# Antibody Fv design against an Rrf2 family protein

The target is an Rrf2 family protein from Aureibacillus halotolerans.

Target sequence: MTTQRTEQIGPSKFRAAVHALAFLANRGTVVSSATLAAHIQSHATFLRRVMSALTQAGLVEAREGRDGGYLLKVPAHLITLADVHLALEPPHECEEHIGHLPSKACEQVVHDLDEQIIEVLKKTQVTVLDTLQMYTLEDLMTQG

Starting Fv, numbered sequentially along each chain: VH: EVQLVESGGGLVQPGKSLKLSCEASGFTYGGNGKHWVRQAPGRGLESVAYISQRGSILKYADAVKGRFTVSRDNAKNLLFLQMNILKSEDTAMYYCAREGIRDVYWGQGTMVTVSS VL: DIQMTQSPSSLPASLGDRVTINCQASQDIGDHLNWYQQKPGKAPKLLIYYADNLADGVPSRFSGSGSGRDSSFTISSLESEDIGSYYCQQTYEELMTFGPGTKLEIK

The two are predicted to dock like this:
Amino acid sequence: MTTQRTEQIGPSKFRAAVHALAFLANRGTVVSSATLAAHIQSHATFLRRVMSALTQAGLVEAREGRDGGYLLKVPAHLITLADVHLALEPPHECEEHIGHLPSKACEQVVHDLDEQIIEVLKKTQVTVLDTLQMYTLEDLMTQG
Amino acid sequence: EVQLVESGGGLVQPGKSLKLSCEASGFTYGGNGKHWVRQAPGRGLESVAYISQRGSILKYADAVKGRFTVSRDNAKNLLFLQMNILKSEDTAMYYCAREGIRDVYWGQGTMVTVSS
Amino acid sequence: DIQMTQSPSSLPASLGDRVTINCQASQDIGDHLNWYQQKPGKAPKLLIYYADNLADGVPSRFSGSGSGRDSSFTISSLESEDIGSYYCQQTYEELMTFGPGTKLEIK
């Protein structure tokens, strides 16, 4: 029976991203990869993948060189948890093509059952994003 | 289509109160206004108030502190501005706004006139 | 509070001119600065976000630059539809703070 990992909060990428973004927001300056990895207690390879996704989404800026690292690009009050989720889990190509011409990879997804499955998954995603949209990084960083 | 619609403006006497509302619609997975910004006739833009998405952080311009209260109802996609002890210098077009990462949405405004 | 200043306050210009508007913040705000255009009787329209990024649907003749305390906004070749008021706005703090505005007019 799994115990330790099933008790962890949410997907590990999402948790790591939120912690990293919060740390960057609190520091307000460039933070080295080593410092950031130590803070979130993450393996360097895993952190690099997470930070790459956040950089590609425009939430973080990567700086090169000896004094390099990461800098928060978007102020904490503008970053919703939905923005973080989308940075880590961009929409799947097939899910976006319901109601449009499908790509070659998605042509077999347009069977009656597959259309129903995709519609359910689309509704689930909207519900997830509606919930995550209710929180910003700023909101989570504020103690009650 | 994304819309923010302000309401509740009007003519009011000094010392009285008004409550403004802003209703958000058309956002893909929900949304709400976060800012009140005003513009006196012939003047520039002046921030009035900010409320965080969860409502836990409130910020006010100095000119309105203690008189105005910003609030929200996220279930109904509503943003409010309670304006008490109104003064003639509060006369302005009041906009609600929602600032995102790459965009800012504005309503068309509601006019508040404070005059004897 | 972050104070924003803006110059010039009024800018008469001719069609085809290169136009530059300057903005200063009371503290270092990095790239956390927007530029807006406002037509009479209309809500502000976002032109530039994060100092130098063009908002969707904004013509390429508009540009922004700057970092820290000093920023500028440029129209490379003025067109008649560019008449209006222009505002800088800091996004560093939660409360939106605007420059006093620049009224751009045709000579």
């Amino acid at each position: 029976m799994t115990t330790q990992r099933t008790e962890q909060i949410g997907p590990s990428k999402f948790r790591a991203a939120v912690h990293a973004l919060a740390f960057l927001a609190n520091r307000g300056t460039v933070v080295s990869s080593a410092t950031l990895a130590a803070h979130i207690q993450s393996h360097a390879t895993f952190l690099r993948r997470v930070m790459s996704a956040l950089t590609q989404a425009g939430l973080v800026e990567a700086r090169e060189g000896r004094d390099g690292g990461y800098l928060l690009k978007v102020p904490a009050h503008l970053i919703t948890l939905a923005d973080v989720h989308l940075a880590l889990e961009p929409p799947h190509e097939c899910e976006e093509h319901i109601g449009h011409l499908p790509s070659k990879a998605c042509e077999q997804v347009v069977h009656d059952l597959d259309e129903q499955i995709i519609e359910v998954l689309k509704k689930t995603q909207v519900t997830v994003l509606d919930t995550l949209q209710m929180y910003t990084l700023e909101d989570l960083m504020t103690q009650g | 289509e994304v819309q923010l619609v302000e309401s509740g403006g009007g003519l009011v006497q000094p010392g009285k109160s008004l409550k403004l509302s802003c209703e958000a619609s058309g956002f893909t997975y929900g949304g709400n206004g976060k800012h009140w910004v005003r513009q006196a006739p012939g003047r520039g833009l002046e921030s009035v108030a900010y409320i965080s998405q969860r409502g836990s952080i409130l910020k006010y311009a100095d000119a309105v502190k203690g008189r105005f209260t910003v609030s929200r109802d996220n279930a109904k996609n509503l943003l409010f501005l309670q304006m008490n002890i109104l003064k003639s210098e509060d006369t302005a077009m009041y906009y609600c706004a929602r600032e995102g990462i790459r965009d800012v949405y504005w309503g068309q405004g509601t006019m508040v006139t404070v005059s004897s | 509070d972050i104070q924003m200043t803006q110059s010039p306050s009024s800018l008469p210009a001719s069609l085809g001119d290169r136009v530059t508007i300057n903005c200063q913040a009371s503290q270092d705000i990095g790239d956390h600065l927007n530029w807006y255009q406002q037509k009479p009787g209309k809500a502000p329209k976002l032109l530039i976000y994060y100092a130098d990024n063009l908002a969707d649907g904004v013509p390429s003749r508009f540009s922004g630059s700057g970092s820290g305390r000093d920023s500028s906004f440029t129209i490379s070749s003025l067109e008649s539809e560019d008449i209006g008021s222009y505002y800088c706005q800091q996004t560093y703090e939660e409360l939106m703070t605007f420059g006093p505005g620049t009224k751009l007019e045709i000579k």

All structures and effects on binding here are computed, not measured, and reflect how a structure prediction model rates the interface.

## The first CDRs and the VL CDR3

Trial 1 substitutes G to Y at VH position 30, where the glycine backbone hydrogen bonds to target D130. The variant scores below the starting design, which remains the reference, the best design so far. The model cannot place it with confidence, so there are no new contacts to explain the drop.

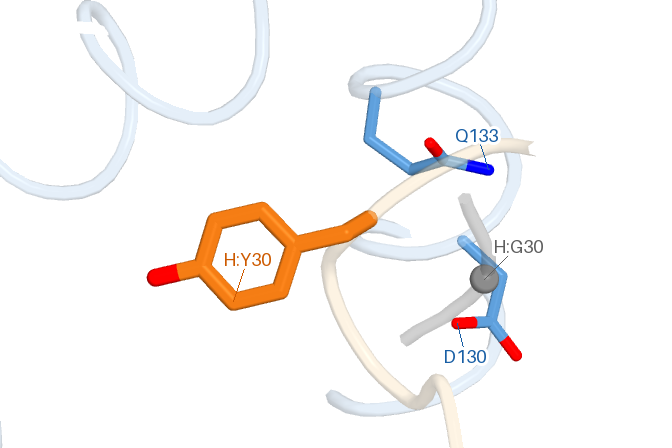
G to Y at VH position 30 beside target D130 and Q133, with the old residue in gray, the new one in orange and target residues in blue. The close-ups each come from a single predicted structure, whose polar contacts are dashed; only those that persist from model to model count as bonds in the text.

Trial 2 changes G to R at VL position 30, which has no consistent contact with the target. The substitution is computed to be favorable, and this design becomes the reference. The arginine lies against target L71 and hydrogen bonds to the backbone of target L72, while the backbone of VL E93 gains a hydrogen bond to target H77. The long side chain probably reaches a surface that glycine cannot, and this seems to outweigh the nearby positive charge of target R63.

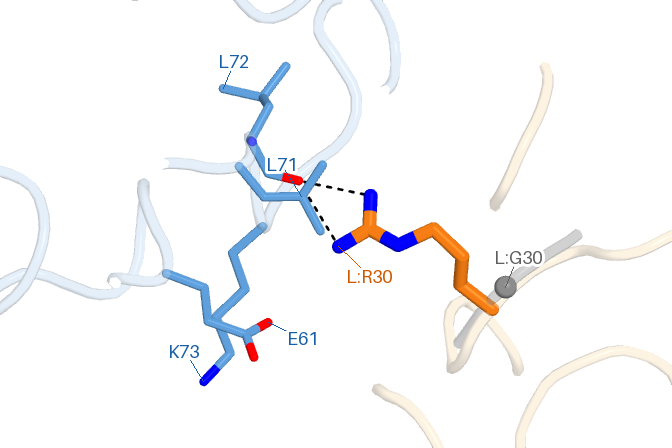
G to R at VL position 30, with target E61, L71, L72 and K73.

Trial 3 changes M to R at VL position 96, another residue without a lasting target contact. By the model, the variant is much less likely to bind than the reference, so methionine stays. No reliable pose emerges. One possibility is that methionine supports packing between VH and VL, where a buried charge would be costly.

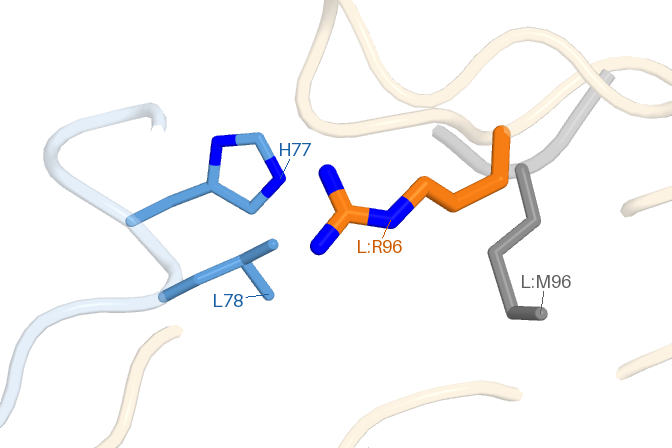
M to R at VL position 96, with the variant overlaid on the earlier design's pose near target H77 and L78.

## The VH loops along the target's helices

Trial 4 substitutes I to M at VH position 101, where isoleucine rests against target V74 and D83. The variant scores about level with the reference and is not carried forward. Methionine keeps both contacts and also reaches target L59. The two nonpolar side chains appear to serve this largely hydrophobic patch equally well.

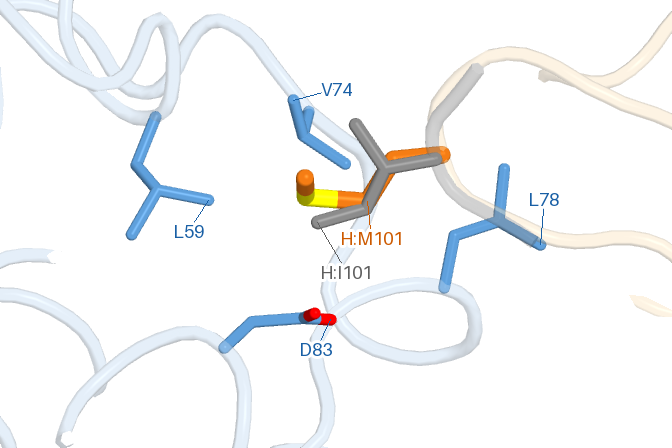
I to M at VH position 101, among target L59, V74, L78 and D83.

Trial 5 changes I to T at VH position 57, which leans on target E138. The computed effect is neutral, and isoleucine is retained. Threonine touches the same glutamate, suggesting that a smaller, more polar branched side chain is enough for this contact.

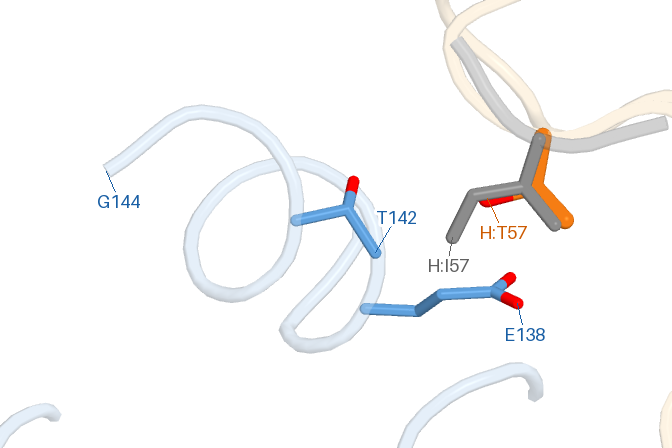
I to T at VH position 57, with target E138, T142 and G144.

Trial 6 changes G to R at VH position 31, where glycine only grazes target Q133. This is computed to be strongly unfavorable, and the reference stands. The variant's placement is too uncertain to read contacts from. There may be too little room for arginine, or the loop may need the backbone freedom of glycine.

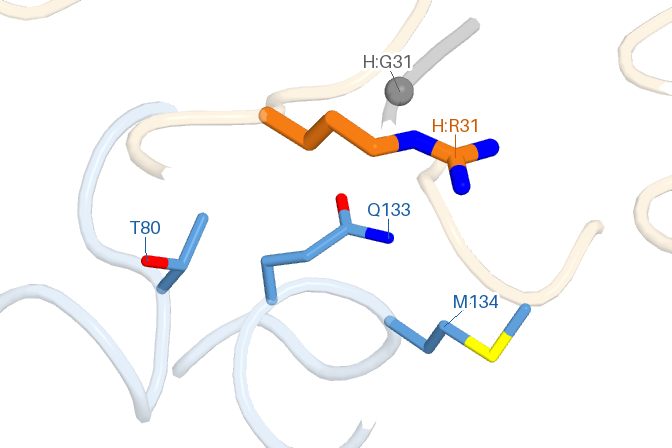
G to R at VH position 31, with the variant overlaid on the earlier design's pose near target T80, Q133 and M134.

Trial 7 substitutes G to E at VH position 30, which in the current reference lightly touches target D130 and Q133. The model rates the variant less likely to bind, so glycine stays. Glutamate only brushes target Q133. Taken with the tyrosine result, this suggests that a large side chain here disturbs the loop's fit without finding a useful partner.

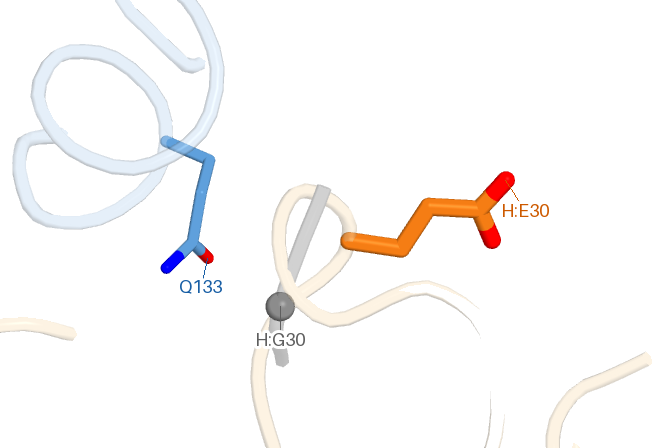
G to E at VH position 30 near target Q133, with the old binder overlaid on the new pose.

## The VH CDR2 and neighboring loops

Trial 8 combines Q to P at VH position 53 with E to P at VL position 94. The glutamine hydrogen bonds to the side chain and backbone of target Q133, contacts target M134 and T136, and bonds through its own backbone to target D139. The glutamate lies against target H77 and the similarly charged target E138. The pair scores above the reference, and both prolines are carried forward.

VH P53 keeps the contacts with target M134 and T136, and VL P94 keeps target H77. VH R54 gains a backbone-to-backbone hydrogen bond with target M134 and a salt bridge with target D139, and the VH G31 backbone bonds to target Q133. Hydrogen bonds from VH K34, Y50 and S52 to target H77, E138 and D139, respectively, are lost. A stiffer VH loop and relief of charge repulsion could each contribute, but neither substitution is tested alone.

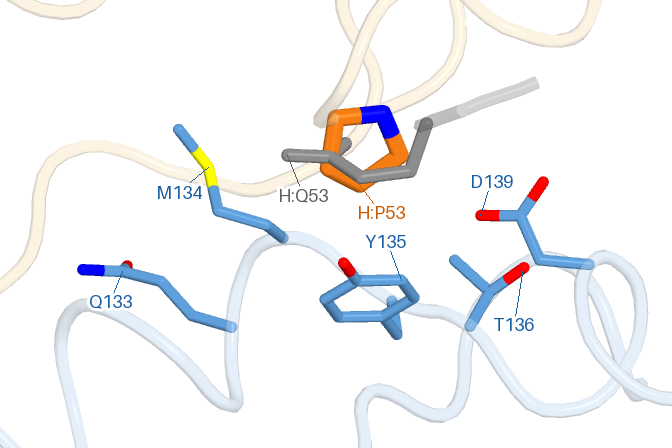
Q to P at VH position 53, with target Q133, M134, Y135, T136 and D139.

Trial 9 pairs Y to F at VH position 50 with R to I at VH position 54. The tyrosine just reaches target H77, while the arginine lies along target M134 and Y135 and makes the backbone bond and salt bridge described above. The variant scores far below the reference, and neither substitution is kept.

VH F50 has no stable target contact. VH I54 touches target M134, Y135 and D139 but makes neither polar interaction, although VH S52 regains its hydrogen bond to target D139. Putting a nonpolar group beside that aspartate in place of its charged partner is a plausible cause, but the phenylalanine may share the cost.

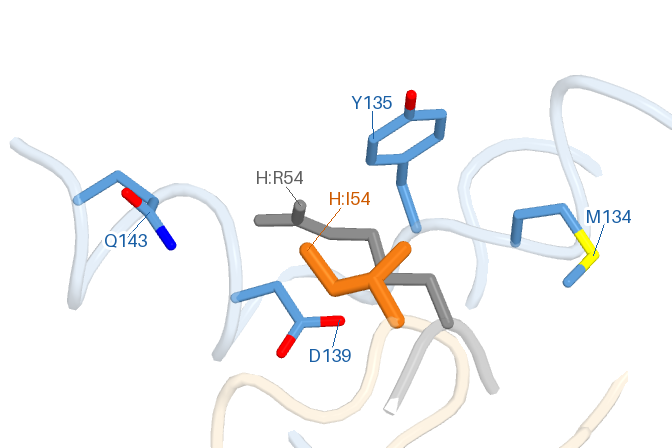
R to I at VH position 54, with target M134, Y135, D139 and Q143.

Trial 10 changes I to V at VH position 101, which now contacts target L59, V74, L78 and D83. By the model, binding is about as likely as before, and the reference keeps isoleucine. Valine loses target L78 but holds the rest. As with methionine, nonpolar character seems to matter more than exact length.

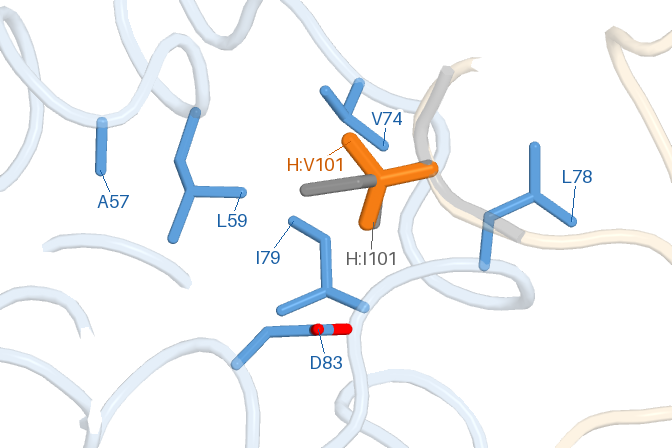
I to V at VH position 101, among target A57, L59, V74, L78, I79 and D83.

Trial 11 substitutes P to Y at VH position 53, where the ring sits on target M134 and T136. The change is computed to be unfavorable, so proline stays. Tyrosine contacts only target M134, and VH R54 loses its backbone bond to that residue and its salt bridge to target D139. Proline may therefore matter for how it positions its neighbor.

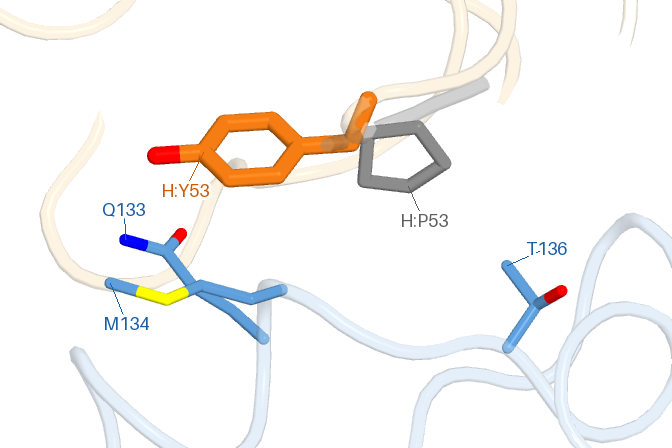
P to Y at VH position 53, beside target Q133, M134 and T136.

Trial 12 changes P to I at VH position 53, starting from the same contacts with target M134 and T136. The variant scores below the reference and is set aside. Isoleucine preserves both contacts, and hydrogen bonds return from VH G30, K34 and Y50 to target D130, H77 and E138, respectively. However, VH G31 loses its bond to target Q133, and VH R54 again loses both polar interactions. Since the local packing survives, proline's likely advantage is the shape it imposes on the backbone.

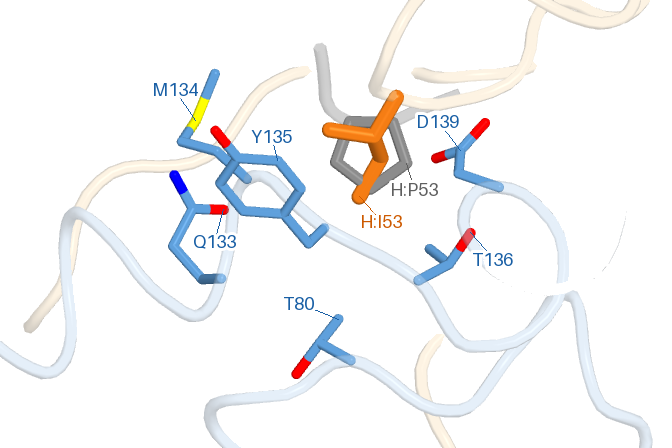
P to I at VH position 53, with target T80, Q133, M134, Y135, T136 and D139.

## The surface around target H77 and L78

Trial 13 changes G to V at VH position 33, which makes no regular contact with the target. The model finds this design more likely to bind, and it becomes the reference. Valine settles against target L78, and VH I101 gains contact with target I79. A small branched side chain probably fills space left by glycine and extends the hydrophobic packing.

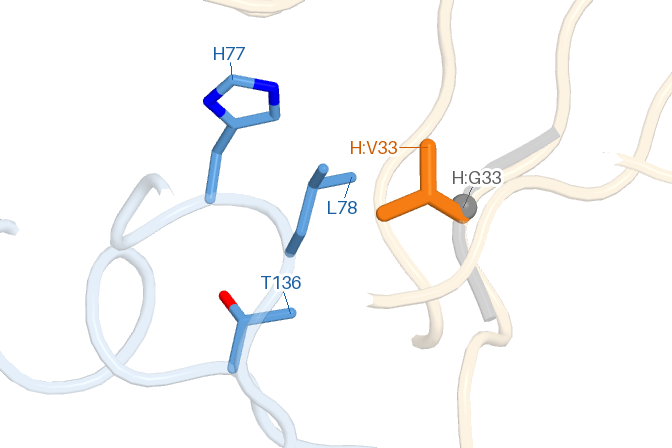
G to V at VH position 33, with target H77, L78 and T136.

Trial 14 substitutes Y to L at VH position 50, where tyrosine skims target H77 and E138. The computed effect is unfavorable, and tyrosine is retained. Leucine makes no persistent target contact, VH I101 loses target I79, and VL D31 ends up near the like charge of target E61. These distant changes suggest that the tyrosine helps set how the Fv sits, despite its light direct contact.

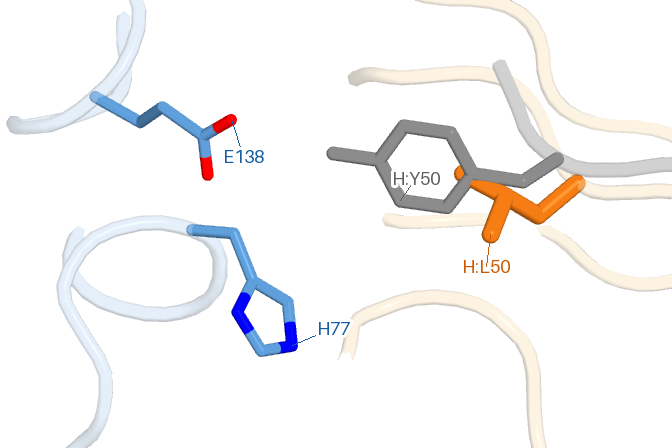
Y to L at VH position 50, near target H77 and E138.

## The VL and VH flanks of the interface

Trial 15 changes D to N at VL position 31, which has no steady partner on the target. The variant scores about the same as the reference, so aspartate stays. Asparagine finds no partner either, although the VL T91 backbone gains a hydrogen bond to target H77. The charge at this position appears to matter little in this pose.

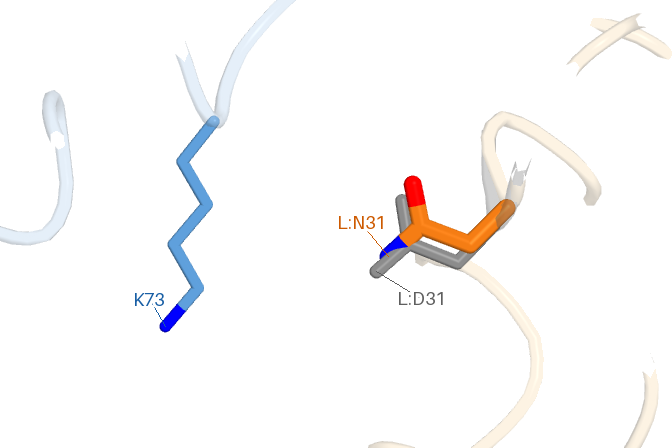
D to N at VL position 31, near target K73.

Trial 16 changes H to W at VL position 32, where histidine hydrogen bonds to the backbone of target K73 and rests on target P75. The substitution is computed to be favorable and enters the reference. Tryptophan keeps the hydrogen bond and spreads across target L72, K73, V74 and P75. Elsewhere, VH I57 gains contact with target D139, the VL T91 backbone bonds to target H77, and VH I101 loses target L59. The indole likely suits this stretch because it retains a ring NH donor while covering more surface.

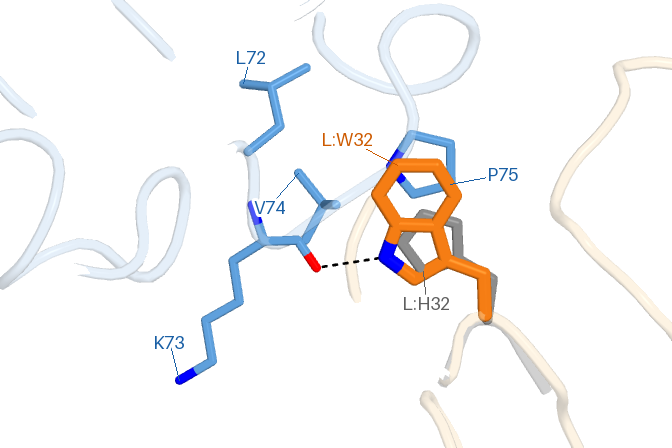
H to W at VL position 32, with target L72, K73, V74 and P75.

Trial 17 combines G to D at VH position 30 with Y to H at VH position 50. The glycine backbone now hydrogen bonds to target Q133, and the tyrosine makes glancing contact with target H77. By the model, the pair is about as likely to bind as the reference, and it is not adopted.

Both contacts persist, while VH Y29 gains target Q133 and loses target L86. Aspartate may be short enough to fit where glutamate and tyrosine fare worse, and histidine may stand in for tyrosine as a polar aromatic ring. The two substitutions could also offset each other.

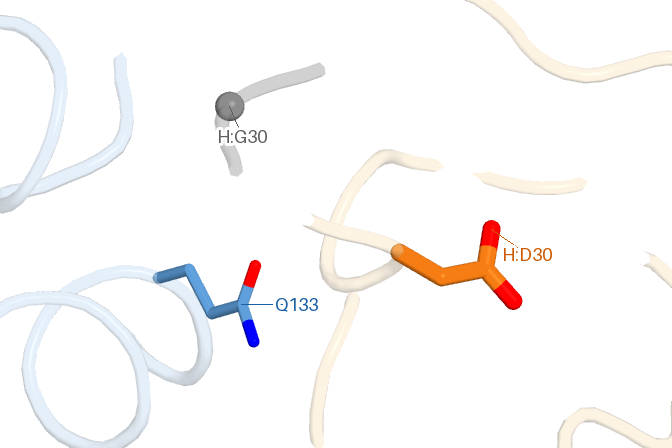
G to D at VH position 30 near target Q133, with the old binder overlaid on the new pose.

## The whole interface

The best design is the reference set in trial 16. It carries V33 and P53 in VH and R30, W32 and P94 in VL. It scores far above the starting design, and its interface is predicted with confidence.

Final Fv: VH: EVQLVESGGGLVQPGKSLKLSCEASGFTYGGNVKHWVRQAPGRGLESVAYISPRGSILKYADAVKGRFTVSRDNAKNLLFLQMNILKSEDTAMYYCAREGIRDVYWGQGTMVTVSS VL: DIQMTQSPSSLPASLGDRVTINCQASQDIRDWLNWYQQKPGKAPKLLIYYADNLADGVPSRFSGSGSGRDSSFTISSLESEDIGSYYCQQTYEPLMTFGPGTKLEIK

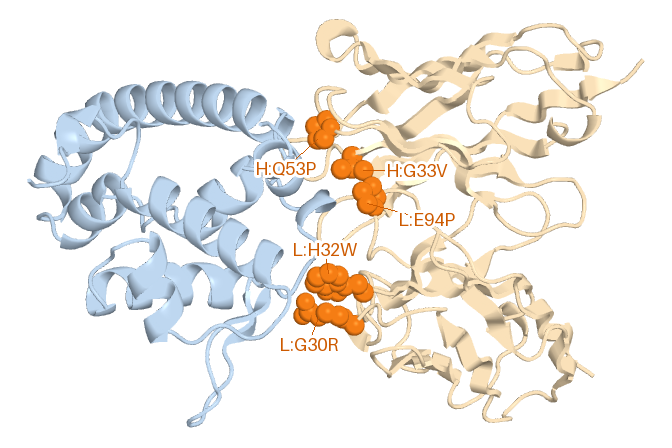
The final complex, with the target in pale blue, the binder in pale orange and side chains that differ from the start as orange spheres.

Along target L71 to P75, the predictions favor side chains that both cover the surface and donate a hydrogen bond to its backbone: arginine at VL 30 and tryptophan at VL 32, with VL Y50 packing alongside. Around target V74, L78 and I79 they favor nonpolar residues, namely valine at VH 33 and isoleucine at VH 101, where methionine and valine each scored similarly in earlier designs.

At target M134 to D139, the model prefers proline at VH 53 followed by arginine at VH 54, which supplies a backbone hydrogen bond and a salt bridge. Uncharged proline at VL 94 accompanies them, though its separate contribution is unknown. VH Y29 on target L86 and L129, and VH R102 bonded to the backbone of target A57, also belong to the predicted interface but remain unvaried.

The predictions argue against large side chains at VH 30, arginine at VH 31 or VL 96, and substitutions that break the pairing of VH R54 with target D139. At VH 50 they lean toward a polar aromatic ring over a purely nonpolar side chain.